Improving a minibinder against the Ref nuclease

Target sequence: MRSGWRLSDIMQSIINGNRKDRCYICGRYGSMQEHHMMHGTANRRNAEHYGLKVYLCPRCHHRVHCEPGGELDLELKKLAQAEFERKWGHKEWMKVFQKNYL

Starting binder sequence: QRLSDSEYKRRLKALVRRLGRAAERSESREEFRRAVRRIAAEIFRLFAANGVHGGSHREPHLEAFYRNVERMYDEQ

Structure prediction before any mutation:
Amino acid sequence: MRSGWRLSDIMQSIINGNRKDRCYICGRYGSMQEHHMMHGTANRRNAEHYGLKVYLCPRCHHRVHCEPGGELDLELKKLAQAEFERKWGHKEWMKVFQKNYL
Amino acid sequence: QRLSDSEYKRRLKALVRRLGRAAERSESREEFRRAVRRIAAEIFRLFAANGVHGGSHREPHLEAFYRNVERMYDEQ
Repeated sequence: MRSGWRLSDIMQSIINGNRKDRCYICGRYGSMQEHHMMHGTANRRNAEHYGLKVYLCPRCHHRVHCEPGGELDLELKKLAQAEFERKWGHKEWMKVFQKNYL
Repeated sequence: QRLSDSEYKRRLKALVRRLGRAAERSESREEFRRAVRRIAAEIFRLFAANGVHGGSHREPHLEAFYRNVERMYDEQ
């Protein structure tokens, strides 16, 4: 495949401080995985579409997924909502994701 | 009825690959932009059929889509 174009390069994260080469949680450099901050079939697709995603190292990514609704997972959802609402407002957040975390 | 995650990802990946091929093959920015309009229409139809919600602010994030596509064209 010559082009190498990926959706993630087109639908970029809106999260401040997010870096492709550094874990958003622990700050270590290395090989990163893309974490979608909202979960569920439609929620994940909308998270991709609206850029509600951060790069995490494999260890931190695993930690978040092993404790759904845990402190780390909820803090990321609160951050996603805050950043979304700064751009598009609370009404639009509730239309898209149907749950308030703030 | 919405697509499974695997089928959705497969179709979206294929459409994005078409954007990359259009960027590689186009001889002018105008030719590229025509191809992007056609392919983006398919992408947006796929989004709408699969629960991606644009809301009343749909225009601003679509602007980011096109801006990033143009940037990627320039960077190749």

The target is the recombination enhancement function (Ref) nuclease, and the binder is a 76-residue design with three helices. One part of the site lies near the target's N-terminus, around W5, L7, I10 and M11, and meets binder helices 1 and 3. The other centres on target R45, N46 and H49, which meet binder Y8, the end of helix 2 and the following loop. All structures and binding changes described here are computational predictions, not experimental observations. Each variant is made from the best design so far and compared with it.

The first variant is F47E, in binder helix 2, where the phenylalanine rests against target H49. The change is predicted to boost binding and is carried forward. Glutamate still lies against H49 and adds a hydrogen bond, so the histidine probably prefers a partner that also engages its polar ring.

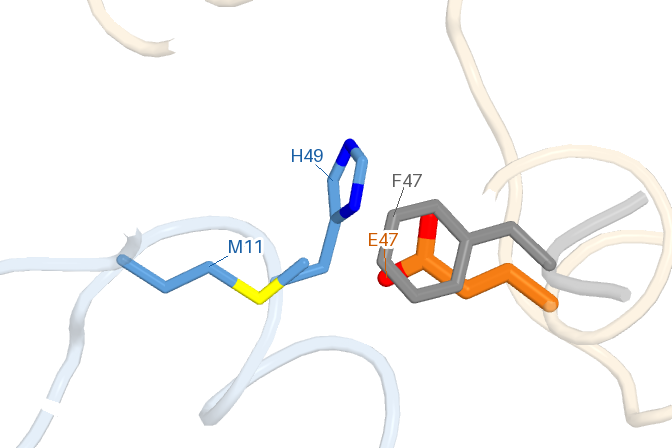
F47E beside target M11 and H49, with the old side chain in gray, the new one in orange and target residues in blue. Throughout, dashed lines are the polar contacts of just the one model drawn; the description keeps to bonds found in a majority of the models.

V69N changes a valine in helix 3 that sits against target W5 and I10. It is expected to hurt badly and is dropped. The complex can no longer be modelled with confidence, plausibly because a polar amide is a poor fit between these hydrophobic residues.

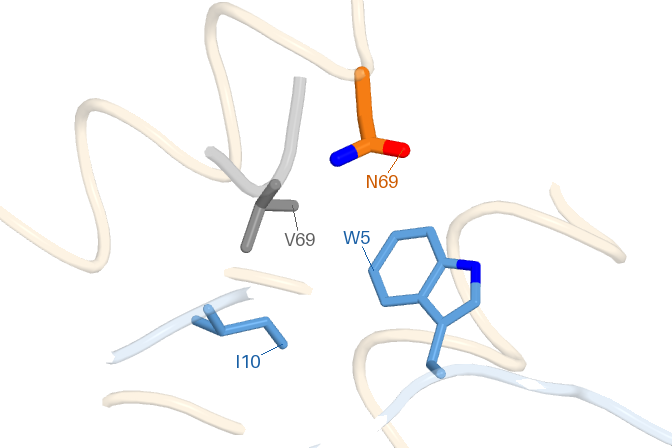
V69N laid onto the earlier design's pose, with target W5 and I10.

In helix 1, R17D replaces an arginine that only grazes target S3. This is expected to help, and it joins E47 in the best design so far. Aspartate hydrogen-bonds to S3, while binder H57 gains contact with target W88. Swapping positive for negative charge may also suit a target segment carrying R2 and R6.

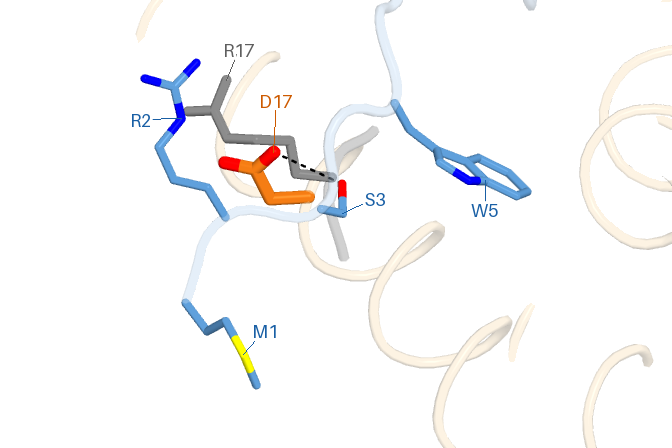
R17D with target M1, R2, S3 and W5.

K13Q and R58Y come together. Binder K13 lies near the similarly charged target R2, and binder R58 brushes target H49. Predicted binding stays about the same, so neither is kept. Q13 hydrogen-bonds to the backbone of target W5, Y58 leans on target W88, and binder D5 forms a salt bridge with target R44. Binder H57 loses W88, however, so gains and losses may cancel.

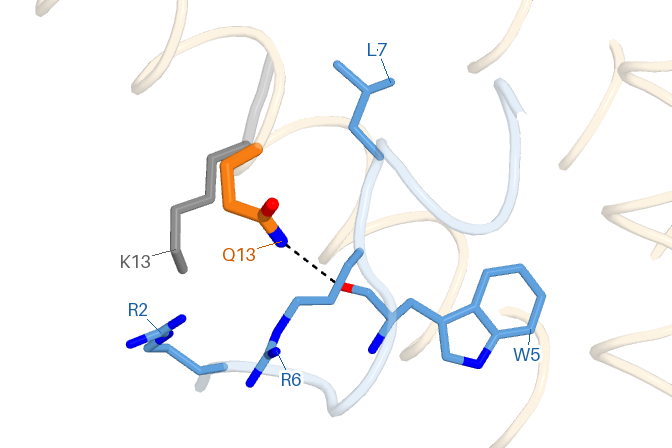
K13Q with target R2, W5, R6 and L7.

K9G removes a helix 1 lysine close to the positive charge of target R44. It is expected to make little difference and is set aside. Glycine makes no lasting target contact, and binder H57 again leaves W88. Any relief from repulsion may be offset by glycine's poor fit in helices.

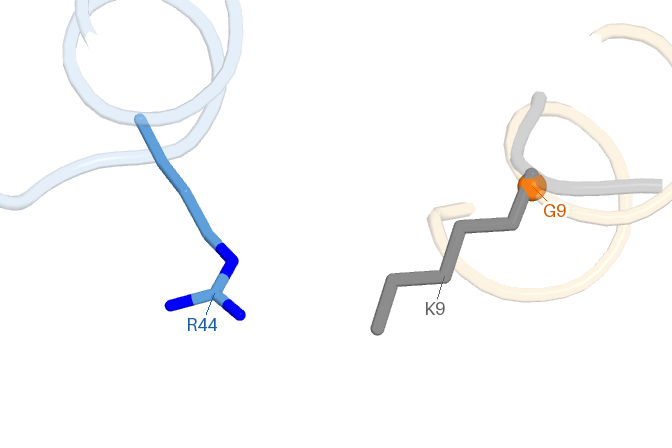
K9G with target R44.

The next variant pairs L3F with P60E. Binder L3, in the N-terminal loop, makes a backbone hydrogen bond to target R45, while P60 in helix 3 has no consistent target contact. Together they are predicted to boost binding, and both are kept. F3 only skims R45, and E60 only skims target W88. Elsewhere, binder F44 settles against target M11 and binder K9 is no longer near R44, though binder N50 stops packing against R45. The benefit may come from these indirect shifts, and neither change can be credited alone.

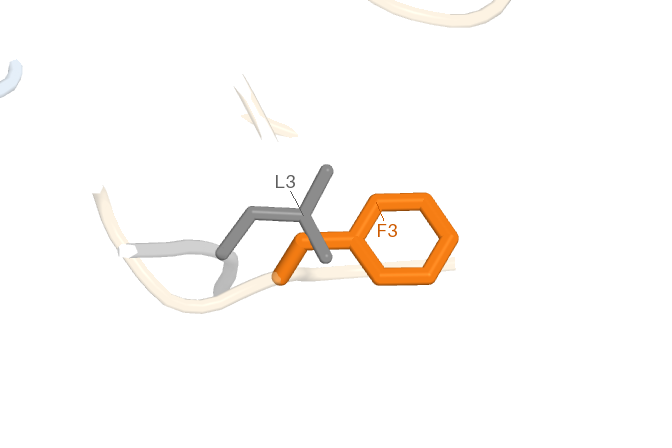
L3F, with no target residue close enough to be drawn.

V69A returns to the valine against target W5 and I10. The prediction is that it greatly diminishes binding, so valine stays. Alanine hardly reaches either residue, and binder L19's new contact with I10 does not compensate. Taken with V69N, this suggests the position needs both bulk and hydrophobic character.

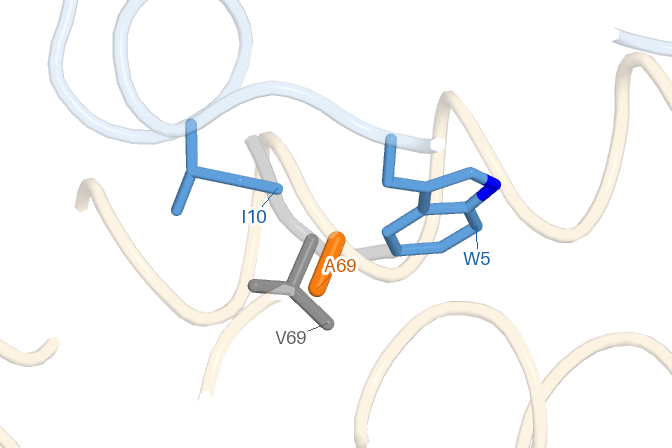
V69A with target W5 and I10.

Y8R alters the helix 1 tyrosine that lies against target R45. It is expected to hurt severely and is discarded. The new arginine still touches R45, but puts positive charge beside positive charge. It also gives up an aromatic ring, a good surface for arginine's flat guanidinium group.

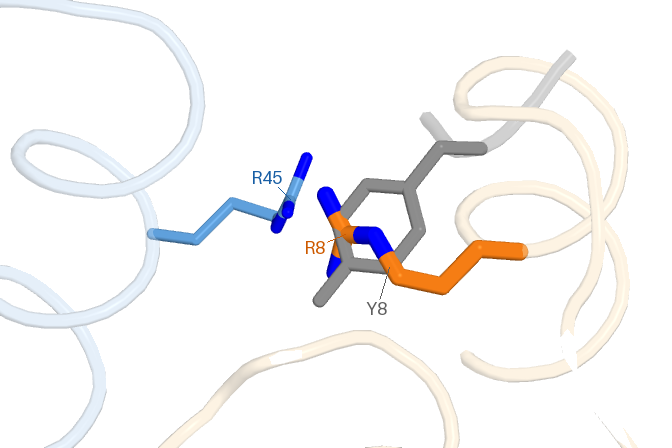
Y8R with target R45.

Near the end of helix 3, Y73R replaces a tyrosine in faint contact with target W5. Binding is predicted to be essentially unchanged, and the change is not kept. Arginine lies against W5, but binder F44 loses target M11, perhaps an even trade.

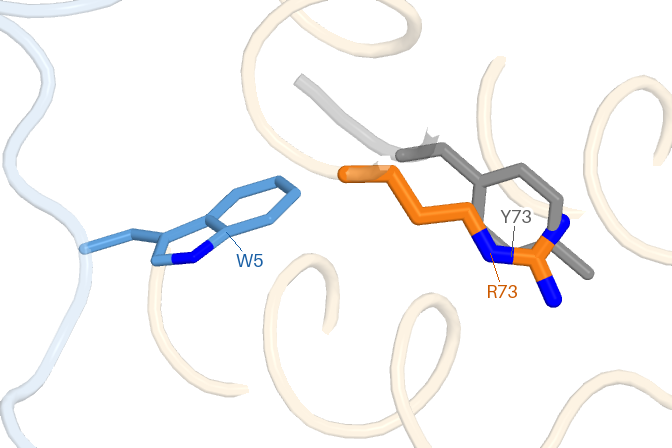
Y73R with target W5.

Y8E puts an acidic residue in place of the tyrosine on target R45. This is predicted to diminish binding sharply, and Y8 remains. Glutamate touches R45 and forms a salt bridge with it, while binder E47 stops packing against target H49. Since both charges fare poorly here, losing the ring probably matters more than the sign of the charge.

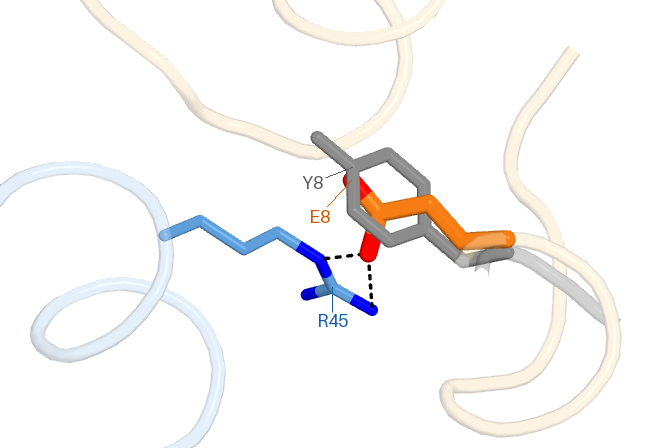
Y8E with target R45.

In the loop after helix 2, V52P changes a valine nestled among target R45, N46 and H49. Expected to hurt greatly, it is dropped. No reliable bound arrangement emerges. Proline restricts the backbone and may distort a loop whose neighbouring residues, G51 and H53, make backbone hydrogen bonds to target N46.

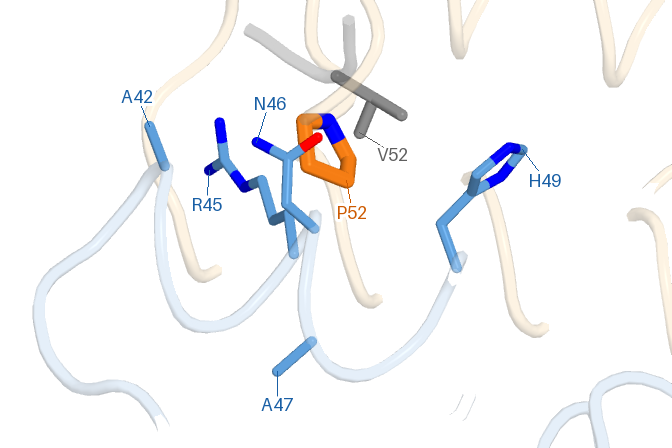
V52P laid onto the earlier design's pose, with target A42, R45, N46, A47 and H49.

L12F and F44K are made together. L12 in helix 1 touches target L7, and F44 in helix 2 touches target M11 and H49. The pair is predicted to diminish binding drastically and is discarded. The model cannot place the binder with confidence. A larger ring may crowd L7, or lysine may put charge into hydrophobic packing, but the effects cannot be separated.

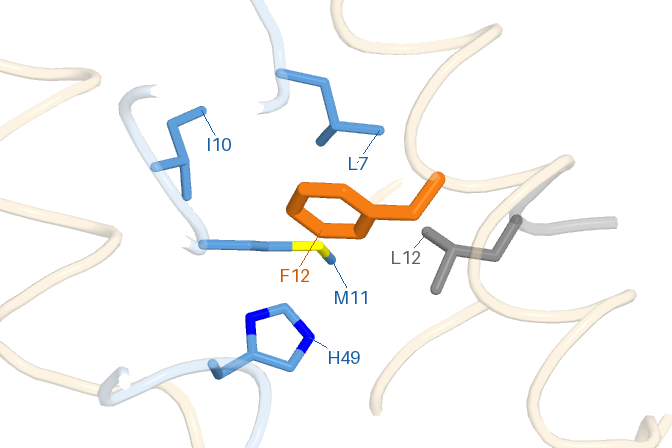
L12F with target L7, I10, M11 and H49.

R71S shortens an arginine in helix 3 that now only brushes target Q12. The change is expected to hurt, so R71 stays. Serine has no stable target contact, and binder K9 is again near target R44. Arginine may support the helix or the pose, as it reached the backbone of target D9 in the starting design.

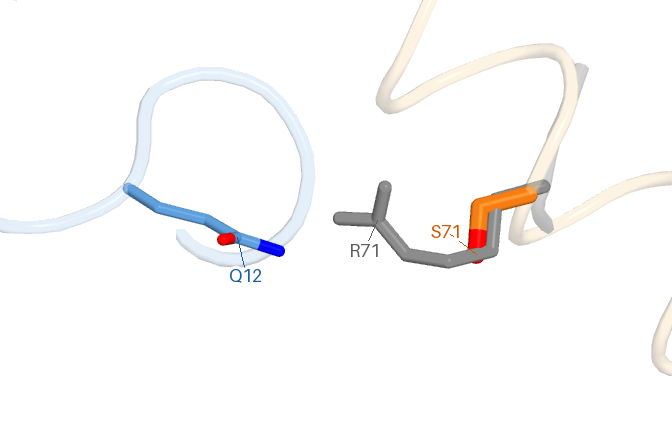
R71S with target Q12.

Y8I gives the tyrosine's place on target R45 to a branched hydrophobic residue. It is predicted to diminish binding heavily and is not kept. Isoleucine still touches R45, but binder E47 loses its packing on target H49. Hydrophobicity alone seems insufficient, which again points to something particular about tyrosine, likely its ring.

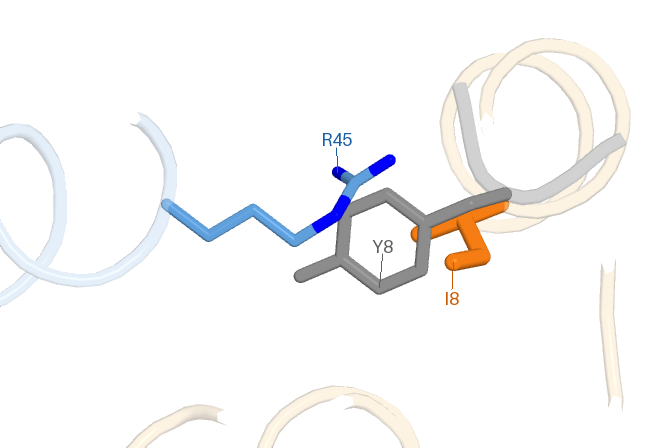
Y8I with target R45.

Another variant combines I43G and M72W. I43 in helix 2 makes no regular target contact, while M72 in helix 3 rests on target W5, D9 and I10. The combination is expected to hurt badly, and both are dropped. The predicted complex becomes unreliable. Glycine could destabilize helix 2, tryptophan could be too large for methionine's space, or both.

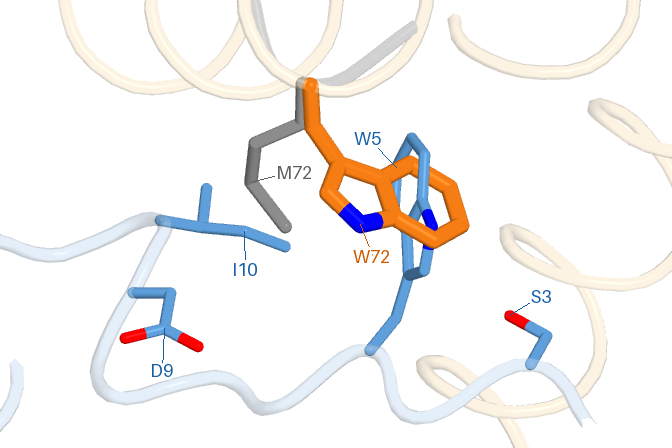
M72W laid onto the earlier design's pose, with target S3, W5, D9 and I10.

R71F substitutes an aromatic ring for the arginine that grazes target Q12. The model predicts that this strongly diminishes binding, and it is set aside. Phenylalanine finds no lasting partner, and binder K9 returns to the vicinity of target R44, as with serine. The contacts do not explain so large a loss.

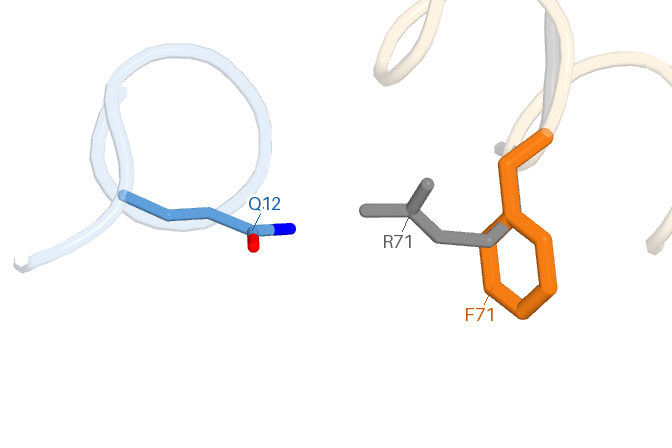
R71F with target Q12.

E47K reverses the charge of the glutamate that lies against target H49 and hydrogen-bonds to it. This is expected to hurt a great deal, so E47 is retained. Lysine keeps a hydrogen bond but not the packing. Binder F44 and F65 both lose target M11, and binder R2 ends up near target R45, a like charge. A hydrogen bond alone seems insufficient, and negative charge probably suits this basic region better.

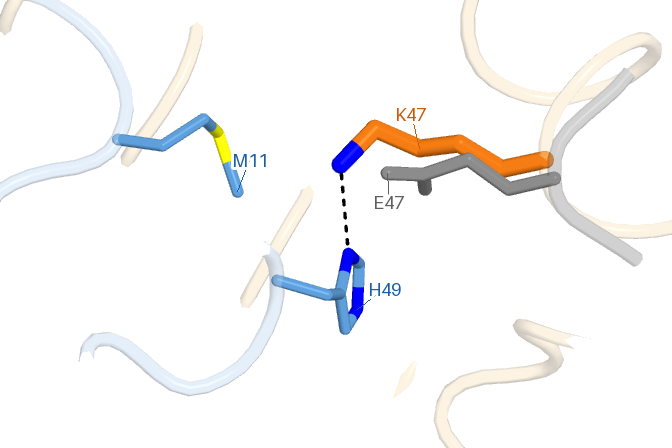
E47K with target M11 and H49.

G51S adds a side chain to the loop glycine whose backbone hydrogen-bonds to target N46. It is expected neither to help nor to hurt appreciably, and is not kept. Serine preserves the bond and touches target A42, suggesting there is room for a small side chain but little reward.

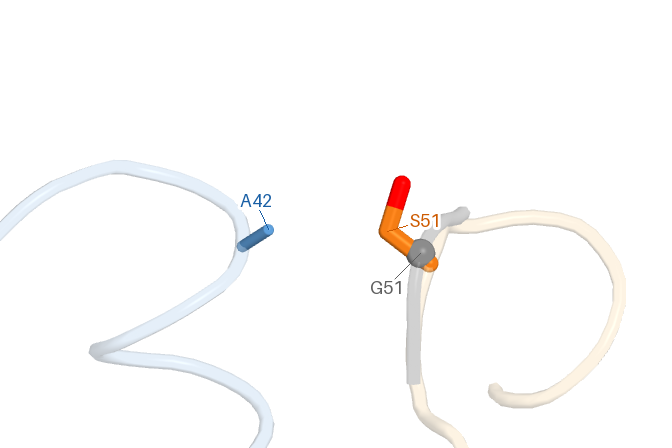
G51S with target A42.

V16M lengthens a helix 1 residue that contacts target W5, R6 and L7. Predicted binding holds about level, so valine stays. Methionine keeps those contacts and also reaches target I10. Its extra reach may be balanced by the cost of ordering a flexible side chain.

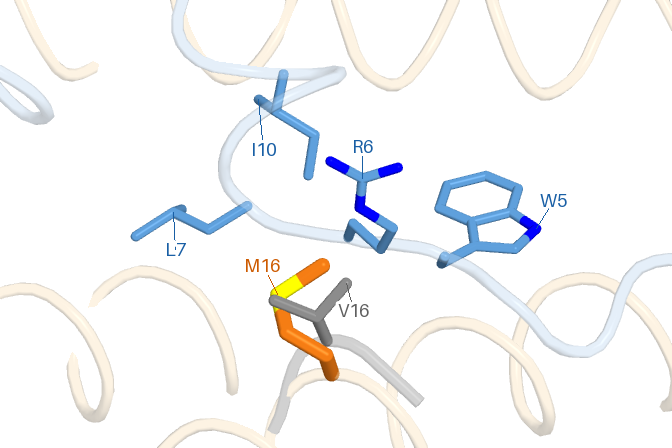
V16M with target W5, R6, L7 and I10.

The best design overall carries L3F, R17D, F47E and P60E. It is predicted to bind far better than the starting design, and its interface is modelled with confidence.

Final binder sequence: QRFSDSEYKRRLKALVDRLGRAAERSESREEFRRAVRRIAAEIFRLEAANGVHGGSHREEHLEAFYRNVERMYDEQ

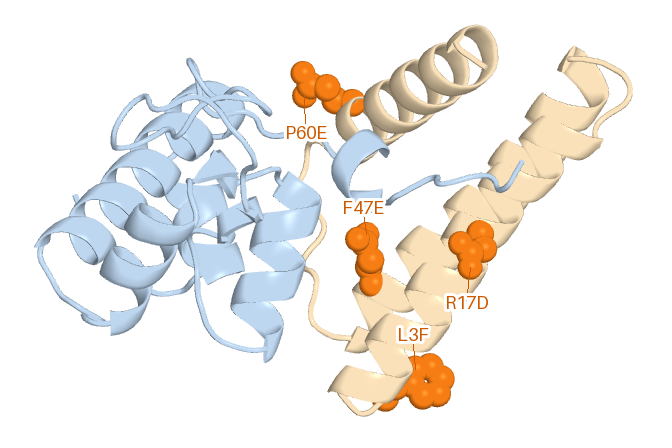
The whole final complex, with the target in pale blue, the binder in pale orange and side chains that differ from the start as orange spheres.

Against target W5, L7, I10 and M11, the predictions favor a closely fitted hydrophobic surface, supplied by binder L12, V16, L19, A23, F44, F65, V69 and M72. Position 69 prefers valine to a smaller or polar residue, while position 16 accepts methionine. Around target R45, N46 and H49, they favor tyrosine at binder position 8, glutamate at 47, and valine at 52 in a loop whose backbone can form hydrogen bonds. At the edges, they favor aspartate at 17, although its bond to S3 is not a firm feature of the final model, along with arginine at 71 and the F3 and E60 pair.

The predictions argue against replacing Y8 with a charged or aliphatic residue, and against lysine at 47, proline at 52, and serine or phenylalanine at 71. They also disfavor the pairs L12F with F44K and I43G with M72W. An added contact, even a salt bridge, is not by itself a sign of better predicted binding.